# Mutating a minibinder against a polymerase beta nucleotidyltransferase domain

A phenylalanine projected from a helix of the target, with two helices of the binder gathered around it. The target was a polymerase beta nucleotidyltransferase domain-containing protein from the Microgenomates group, and the binder was a helical miniprotein of 64 residues. All structures and outcomes here came from a prediction model, and none was confirmed by experiment.

Target sequence: MNLEDIRKKHNLSLILMHGSRVSGKTHPKSDTDIAVMQKDGSRKIDLLGLYGNFAKIFKTSSVDIVNLTHANPLLLFTVARKSKLLAGSQKDYNKFKLLAFHRYSDYQPYLKMEAEFVRERIAAYAQS

Starting binder: MTPEERLEALFREVARSPMTAENARRWADEALDIEVQMPDPDKADQAFLLAFYLYQQQKEAEAQ

A model of the two together, with the target as the first chain:
Amino acid sequence: MNLEDIRKKHNLSLILMHGSRVSGKTHPKSDTDIAVMQKDGSRKIDLLGLYGNFAKIFKTSSVDIVNLTHANPLLLFTVARKSKLLAGSQKDYNKFKLLAFHRYSDYQPYLKMEAEFVRERIAAYAQS
Amino acid sequence: MTPEERLEALFREVARSPMTAENARRWADEALDIEVQMPDPDKADQAFLLAFYLYQQQKEAEAQ
């Protein structure tokens, strides 16, 4: 069973890699950090089944699964900012990032600092 | 065009074009596409942050 088969079996829109494996720096005992998004958040998710499937695919028992479907805004934004698409469409991945933008924009004043950095860089081009 | 060149061009276009909800939406989509293809992680992060900034600009423009 591949990742797309797992995604469809569990009615997920996305399976993502995040955490230390996305940064490219791993230790032998580092967790394999997987994030999933449900197509239908009203359904129960079989986390034990998913864990068994992922442990087999990645050949490790050090798998951690987070369900993004009802995650808090900080977790959504963190995964959106630093993740890789393992299964699901690019369209659904972009929808997830836009959802993360929406949830996070009402959450933290430090979002204004990130916007200021981009605004300053845009201003540099406008002066040329 | 490389993803790096696309990102540079997008920053330039944003700086020199009107900030409208339609433009901000289109530019945010482009920034996310660039991010996915970007080999350099620091530049990928810049593309991500540009997309977020443009999303906020879109929302501000729609609220007026």

That phenylalanine, target F101, was met by binder helices 2 and 3, while helix 1 lay against target R121, I122 and Y125. Each variant was made from the baseline, meaning the best design so far, and compared with it. Positions up to 64 refer to the binder throughout, and higher numbers to the target.

## 1. E8K and D45P

Binder E8 formed a salt bridge with target R121, and both packed against and hydrogen-bonded to Y125. D45 paired with target R81. Replacing both acids was predicted to impair binding severely, and no reliable pose emerged. Lysine may have repelled R121, while proline removed a charge and could have strained helix 3.

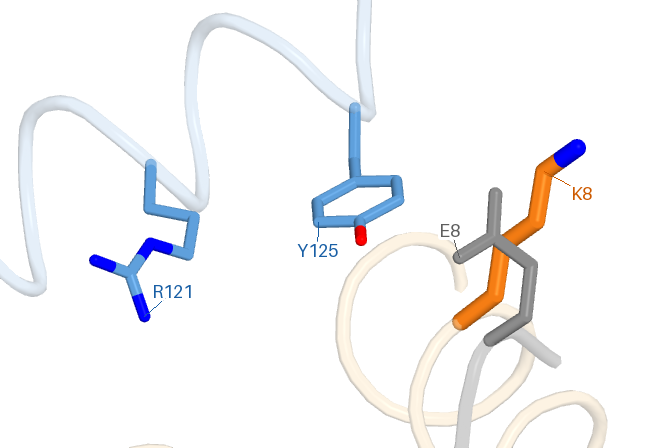
E8K beside target R121 and Y125, with the old side chain gray, the new one orange and target residues blue. Each close-up shows one of several predicted models, with close polar atoms joined by dashes; the discussion ignores those that don't recur across predictions.

## 2. E8V and F52V

Valines replaced E8, the partner of target R121 and Y125, and F52, which rested on target F77, F101 and L111. The variant was computed to be unfavorable. Its placement was uncertain, so the lost charge and the lost ring both remained possible causes.

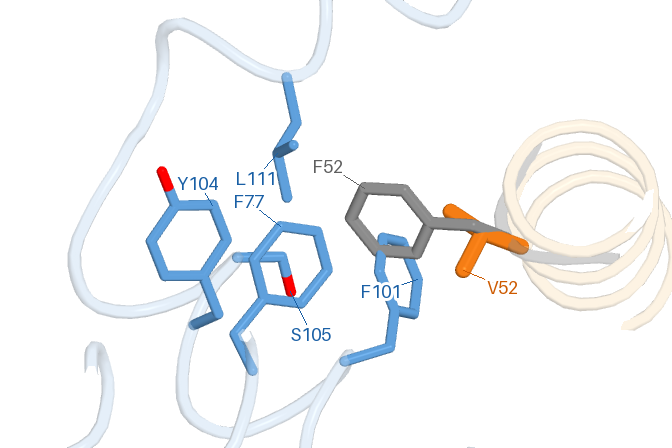
F52V among target F77, F101 and L111.

## 3. F11Y and L50I

Binder F11 lay against target R121, I122 and Y125, while L50 only grazed V118 and I122. The pair was predicted to be harmless but offered no advantage, and was not kept. Y11 preserved the packing and added a hydrogen bond to R121, and I50 settled on V118. The site apparently had room for a hydroxyl, though extra contacts did not make a better design.

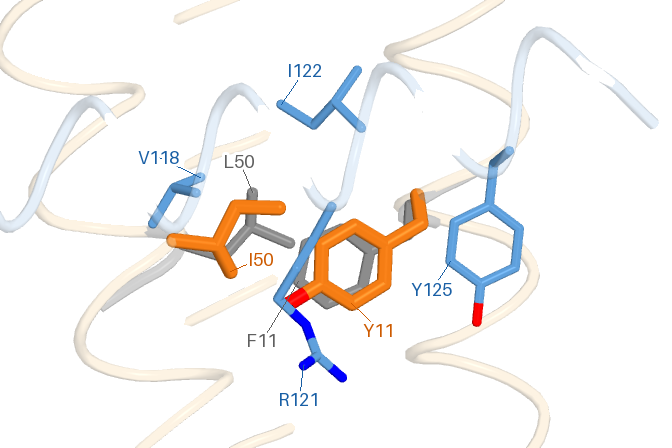
F11Y and L50I with target V118, R121, I122 and Y125.

## 4. Y55F

Binder Y55 packed against target F101 and H102 and hydrogen-bonded to the latter. Without its hydroxyl, the design was about as likely to bind, by the model, and the baseline stood. F55 lost the bond but retained the packing, suggesting that this bond contributed little.

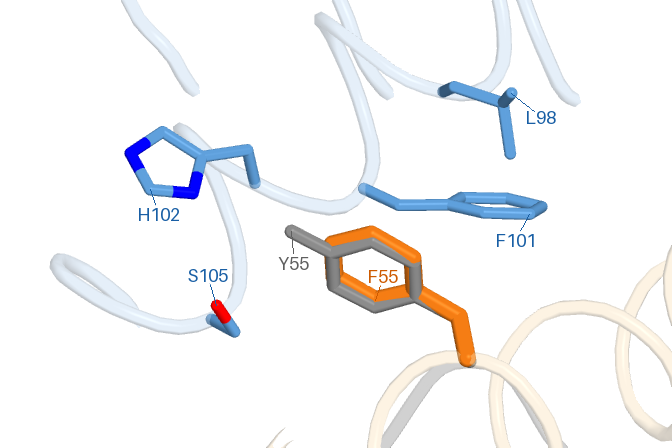
Y55F near target F101 and H102.

## 5. V14I and F52I

Isoleucine replaced both V14, which touched target I122, and F52, the neighbor of target F77, F101 and L111. These mutations were predicted to be harmful. No dependable structure was available to explain why, but a branched aliphatic side chain may be a poor substitute for a flat ring among aromatic partners.

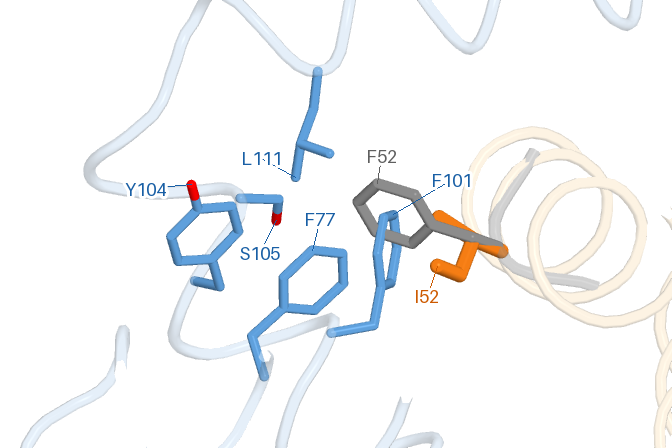
F52I facing target F77, F101 and L111.

## 6. F11L and F52L

Two binder rings became leucines: F11, against target R121, I122 and Y125, and F52, against F77, F101 and L111. The model judged this variant less likely to bind and could not place it confidently. Valine, isoleucine and leucine at position 52 had now all accompanied setbacks. That suggested a preference for the ring, although a second mutation was present each time.

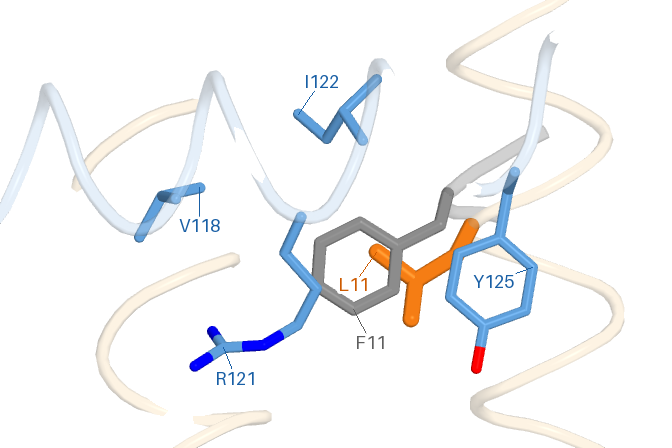
F11L beside target R121, I122 and Y125.

## 7. D45V and Q46D

On helix 3, D45 formed a salt bridge with target R81, and Q46 hydrogen-bonded to target R121. Mutating both, which moved the negative charge along by one position, was computed to be unfavorable. The pose was unreliable, but adjacent helical residues point in different directions, so D46 probably could not take over the pairing with R81.

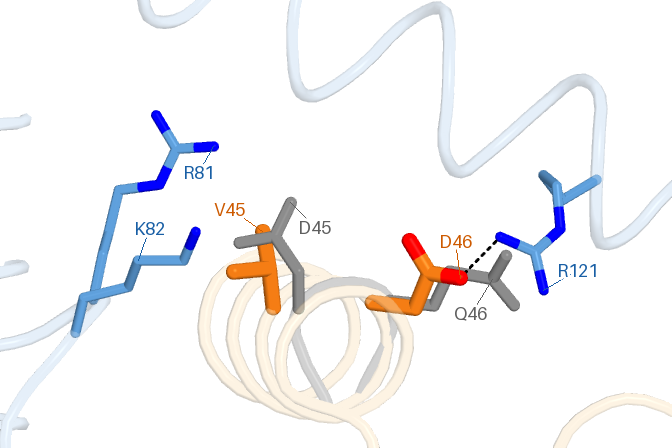
D45V and Q46D with target R81, K82 and R121.

## 8. A15G and D29Q

Binder A15 sat against target I122, Y125 and A126, whereas D29 had no consistent partner. Together the mutations were predicted to improve binding, and this variant became the baseline.

G15 only brushed I122 and A126, as Q29 did target N94 and L98. Elsewhere, binder R16 packed against A126 and hydrogen-bonded to its backbone, L32 reached L98, and E8 lost its hydrogen bond to Y125. The binder may have settled a little differently, but neither mutation could be credited alone.

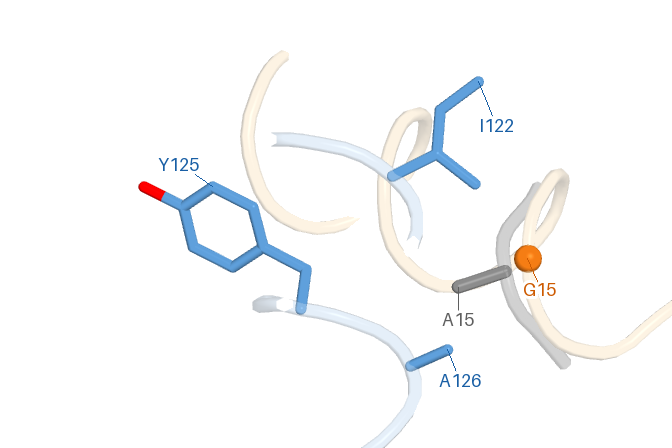
A15G next to target I122, Y125 and A126.

## 9. A28T and Q46D

In this baseline, A28 made no lasting contact, while Q46 leaned on target F117 and hydrogen-bonded to R121. The combination was computed to be favorable, and both mutations were carried forward.

T28 lightly touched target L98 and F101, and D46 packed against R121 and formed a salt bridge with it. Charge pairing was a plausible source of the gain, though T28 may have contributed. Unlike variant 7, this one added D46 while leaving D45 in place.

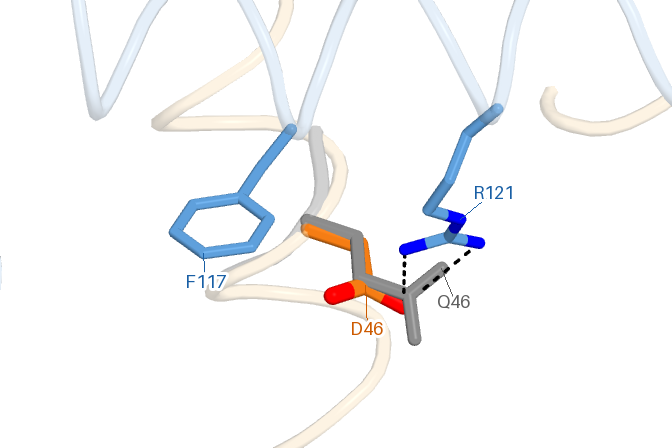
Q46D with target F117 and R121.

## 10. Q56H

Binder Q56 made only glancing contact with target L111. Histidine here was predicted to be helpful and joined the baseline.

H56 hydrogen-bonded to target S105 and packed against the loop residue Y110. Binder F52 and Y53 also gained Y110, giving up L111 and R119 respectively, and D33 gained a hydrogen bond to target Q90. This single mutation likely suited the spot because histidine offers both polar nitrogens for a serine and a flat face for a tyrosine.

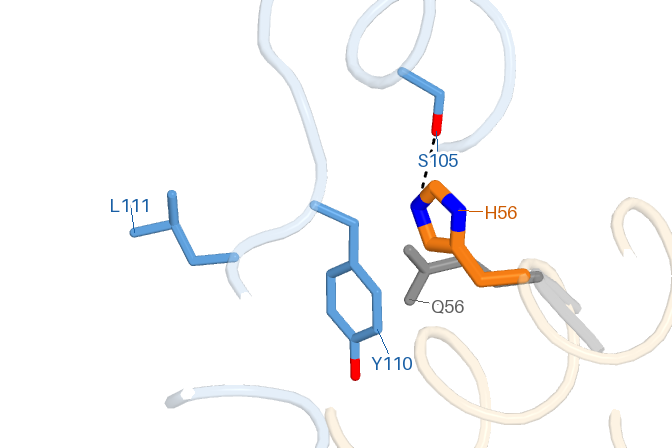
Q56H near target S105, Y110 and L111.

## 11. D33E and H56A

Binder D33 hydrogen-bonded to target Q90 and N94, and H56 engaged S105 and Y110. Lengthening the first and truncating the second made the design far less likely to bind, by the model. Neither new residue held a stable contact. Binder L32 also lost N94 and L98, and Y53 lost Y110, suggesting that both helices had loosened their grip.

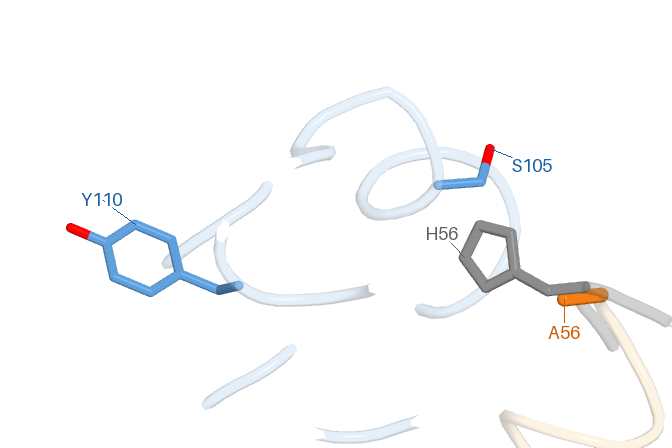
H56A beside target S105 and Y110.

## 12. E35F and F48Q

Binder E35 paired with target K97, while F48 nestled among F77, A80, R81 and F101. The double mutation was computed to be highly unfavorable, and left no trustworthy pose. Either change could have been responsible, since one removed a complementary charge and the other put a polar amide into largely hydrophobic surroundings.

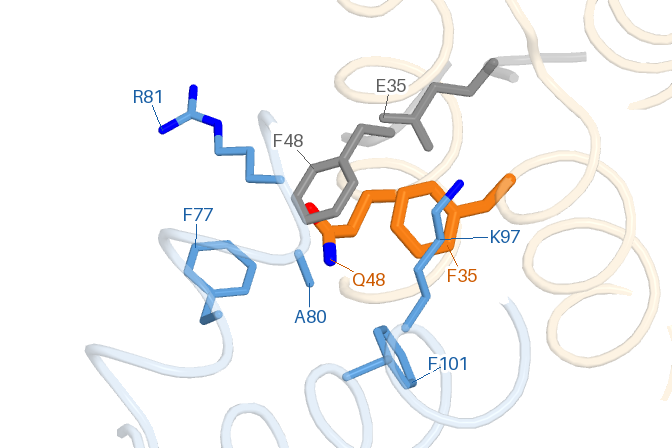
E35F and F48Q with target F77, A80, R81, K97 and F101.

## 13. D45A

Binder D45, the salt-bridge partner of target R81, was shortened to alanine. This alone was predicted to be very harmful. A45 had no persistent contact, and neighboring D46 stopped packing against R121. Because alanine is comfortable in helices, the missing carboxylate was a likelier cause than a damaged fold.

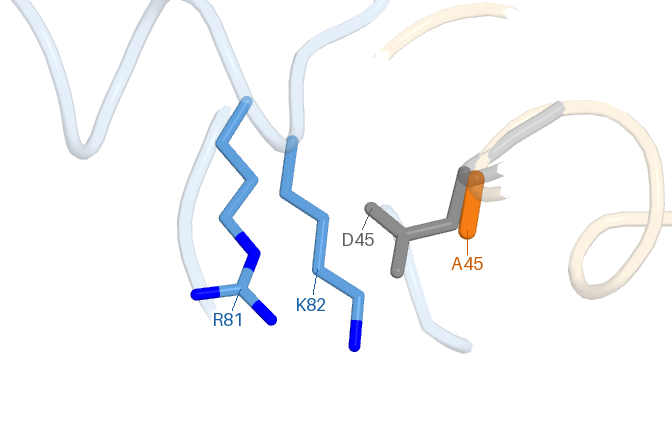
D45A near target R81 and K82.

## 14. H56S

Serine replaced H56, which bonded to target S105 and rested on Y110. The mutation was predicted to impair binding. S56 scarcely reached S105 and missed Y110. Binder L49 gained R81 and Y53 regained R119, but L32 lost N94 and D33 lost its bond to Q90. Polarity was apparently insufficient without histidine's reach and ring.

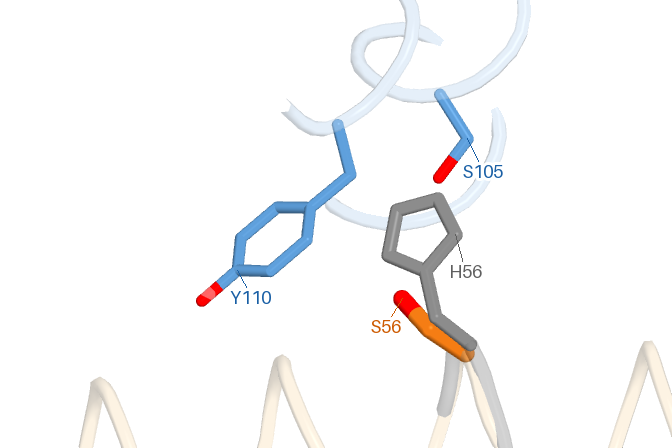
H56S with target S105 and Y110.

## 15. D45T

Threonine took the place of D45, opposite target R81. By the model, the result was much less likely to bind. T45 only skimmed R81, and no other contacts changed. Together with the alanine result, this pointed to a need for negative charge that a small polar residue could not meet.

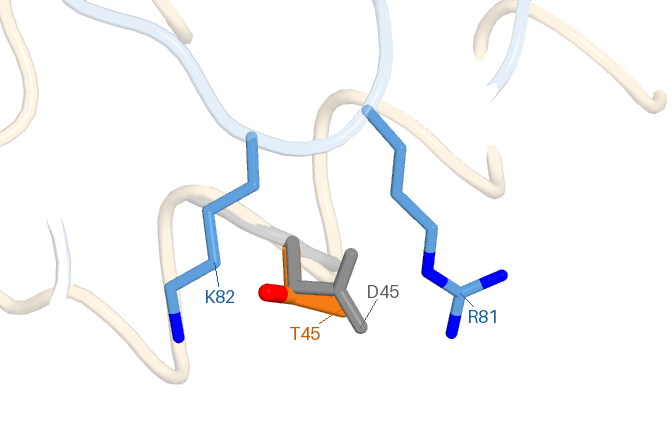
D45T facing target R81 and K82.

## 16. E8Y and Y53F

By now binder E8 only packed against target Y125, while Y53 lay across Y110, A115, V118 and I122. The pair was computed to be strongly unfavorable.

Y8 kept Y125 and added a hydrogen bond to target S128, and F53 exchanged Y110 for R119. Losing the Y53 hydroxyl or the E8 charge may have mattered, but these modest contact changes did not explain so large a decline.

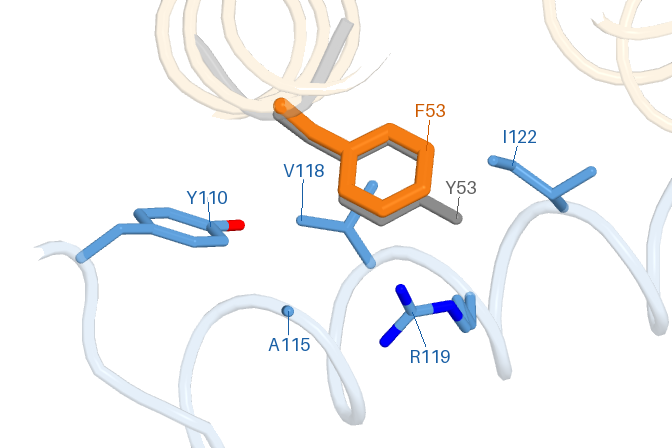
Y53F among target Y110, A115, V118, R119 and I122.

## 17. V14A and D33N

Binder V14 packed against target I122, and D33 hydrogen-bonded to Q90 and N94. The mutations were predicted to improve binding, and both were kept.

A14 still touched I122, and N33 bonded only to N94. Binder Q29 gained its own hydrogen bond to N94, and Y53 recovered R119. Neutral amides may have fitted better around N94, although the smaller residue at position 14 could also have helped.

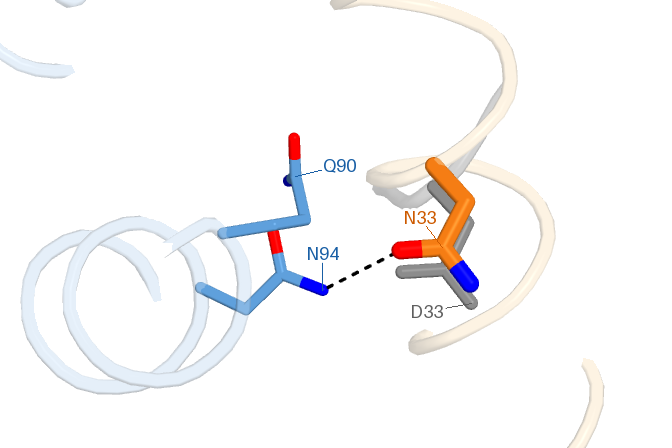
D33N beside target Q90 and N94.

## The final design

Variant 17 was the best overall. It carried V14A, A15G, A28T, D29Q, D33N, Q46D and Q56H, had a confidently modelled interface, and was predicted to be far more likely to bind than the starting design.

Final binder: MTPEERLEALFREAGRSPMTAENARRWTQEALNIEVQMPDPDKADDAFLLAFYLYHQQKEAEAQ

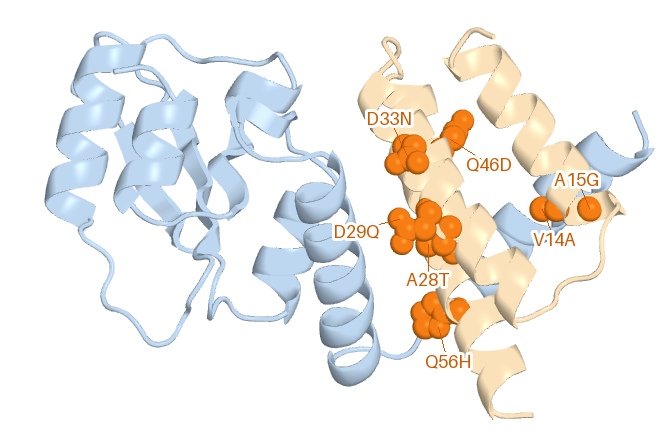
The final complex, with the target pale blue, the binder pale orange and side chains that differ from the start shown as orange spheres.

## What this target wanted from a binder

The predictions favored a helix 3 combining acids with rings. The clearest evidence, from single mutations, supported aspartate at binder position 45 for target R81 and histidine at 56 for S105 and Y110. Paired mutations suggested a second aspartate at 46 for R121, phenylalanines at 48 and 52 against F77 and F101, and tyrosine at 53 between Y110 and I122. Position 55 accepted either tyrosine or phenylalanine.

On helix 1, the favored design had an aromatic residue at 11 and small residues at 14 and 15, near target I122. On helix 2, it offered amides at 29 and 33 to N94, leucine at 32 to L98 and F101, and glutamate at 35 to K97, though none of these was tested alone.

The predictions argued against neutralizing position 45 or shrinking 56 and, less directly, against removing the rings at 48 and 52 or the hydroxyl at 53.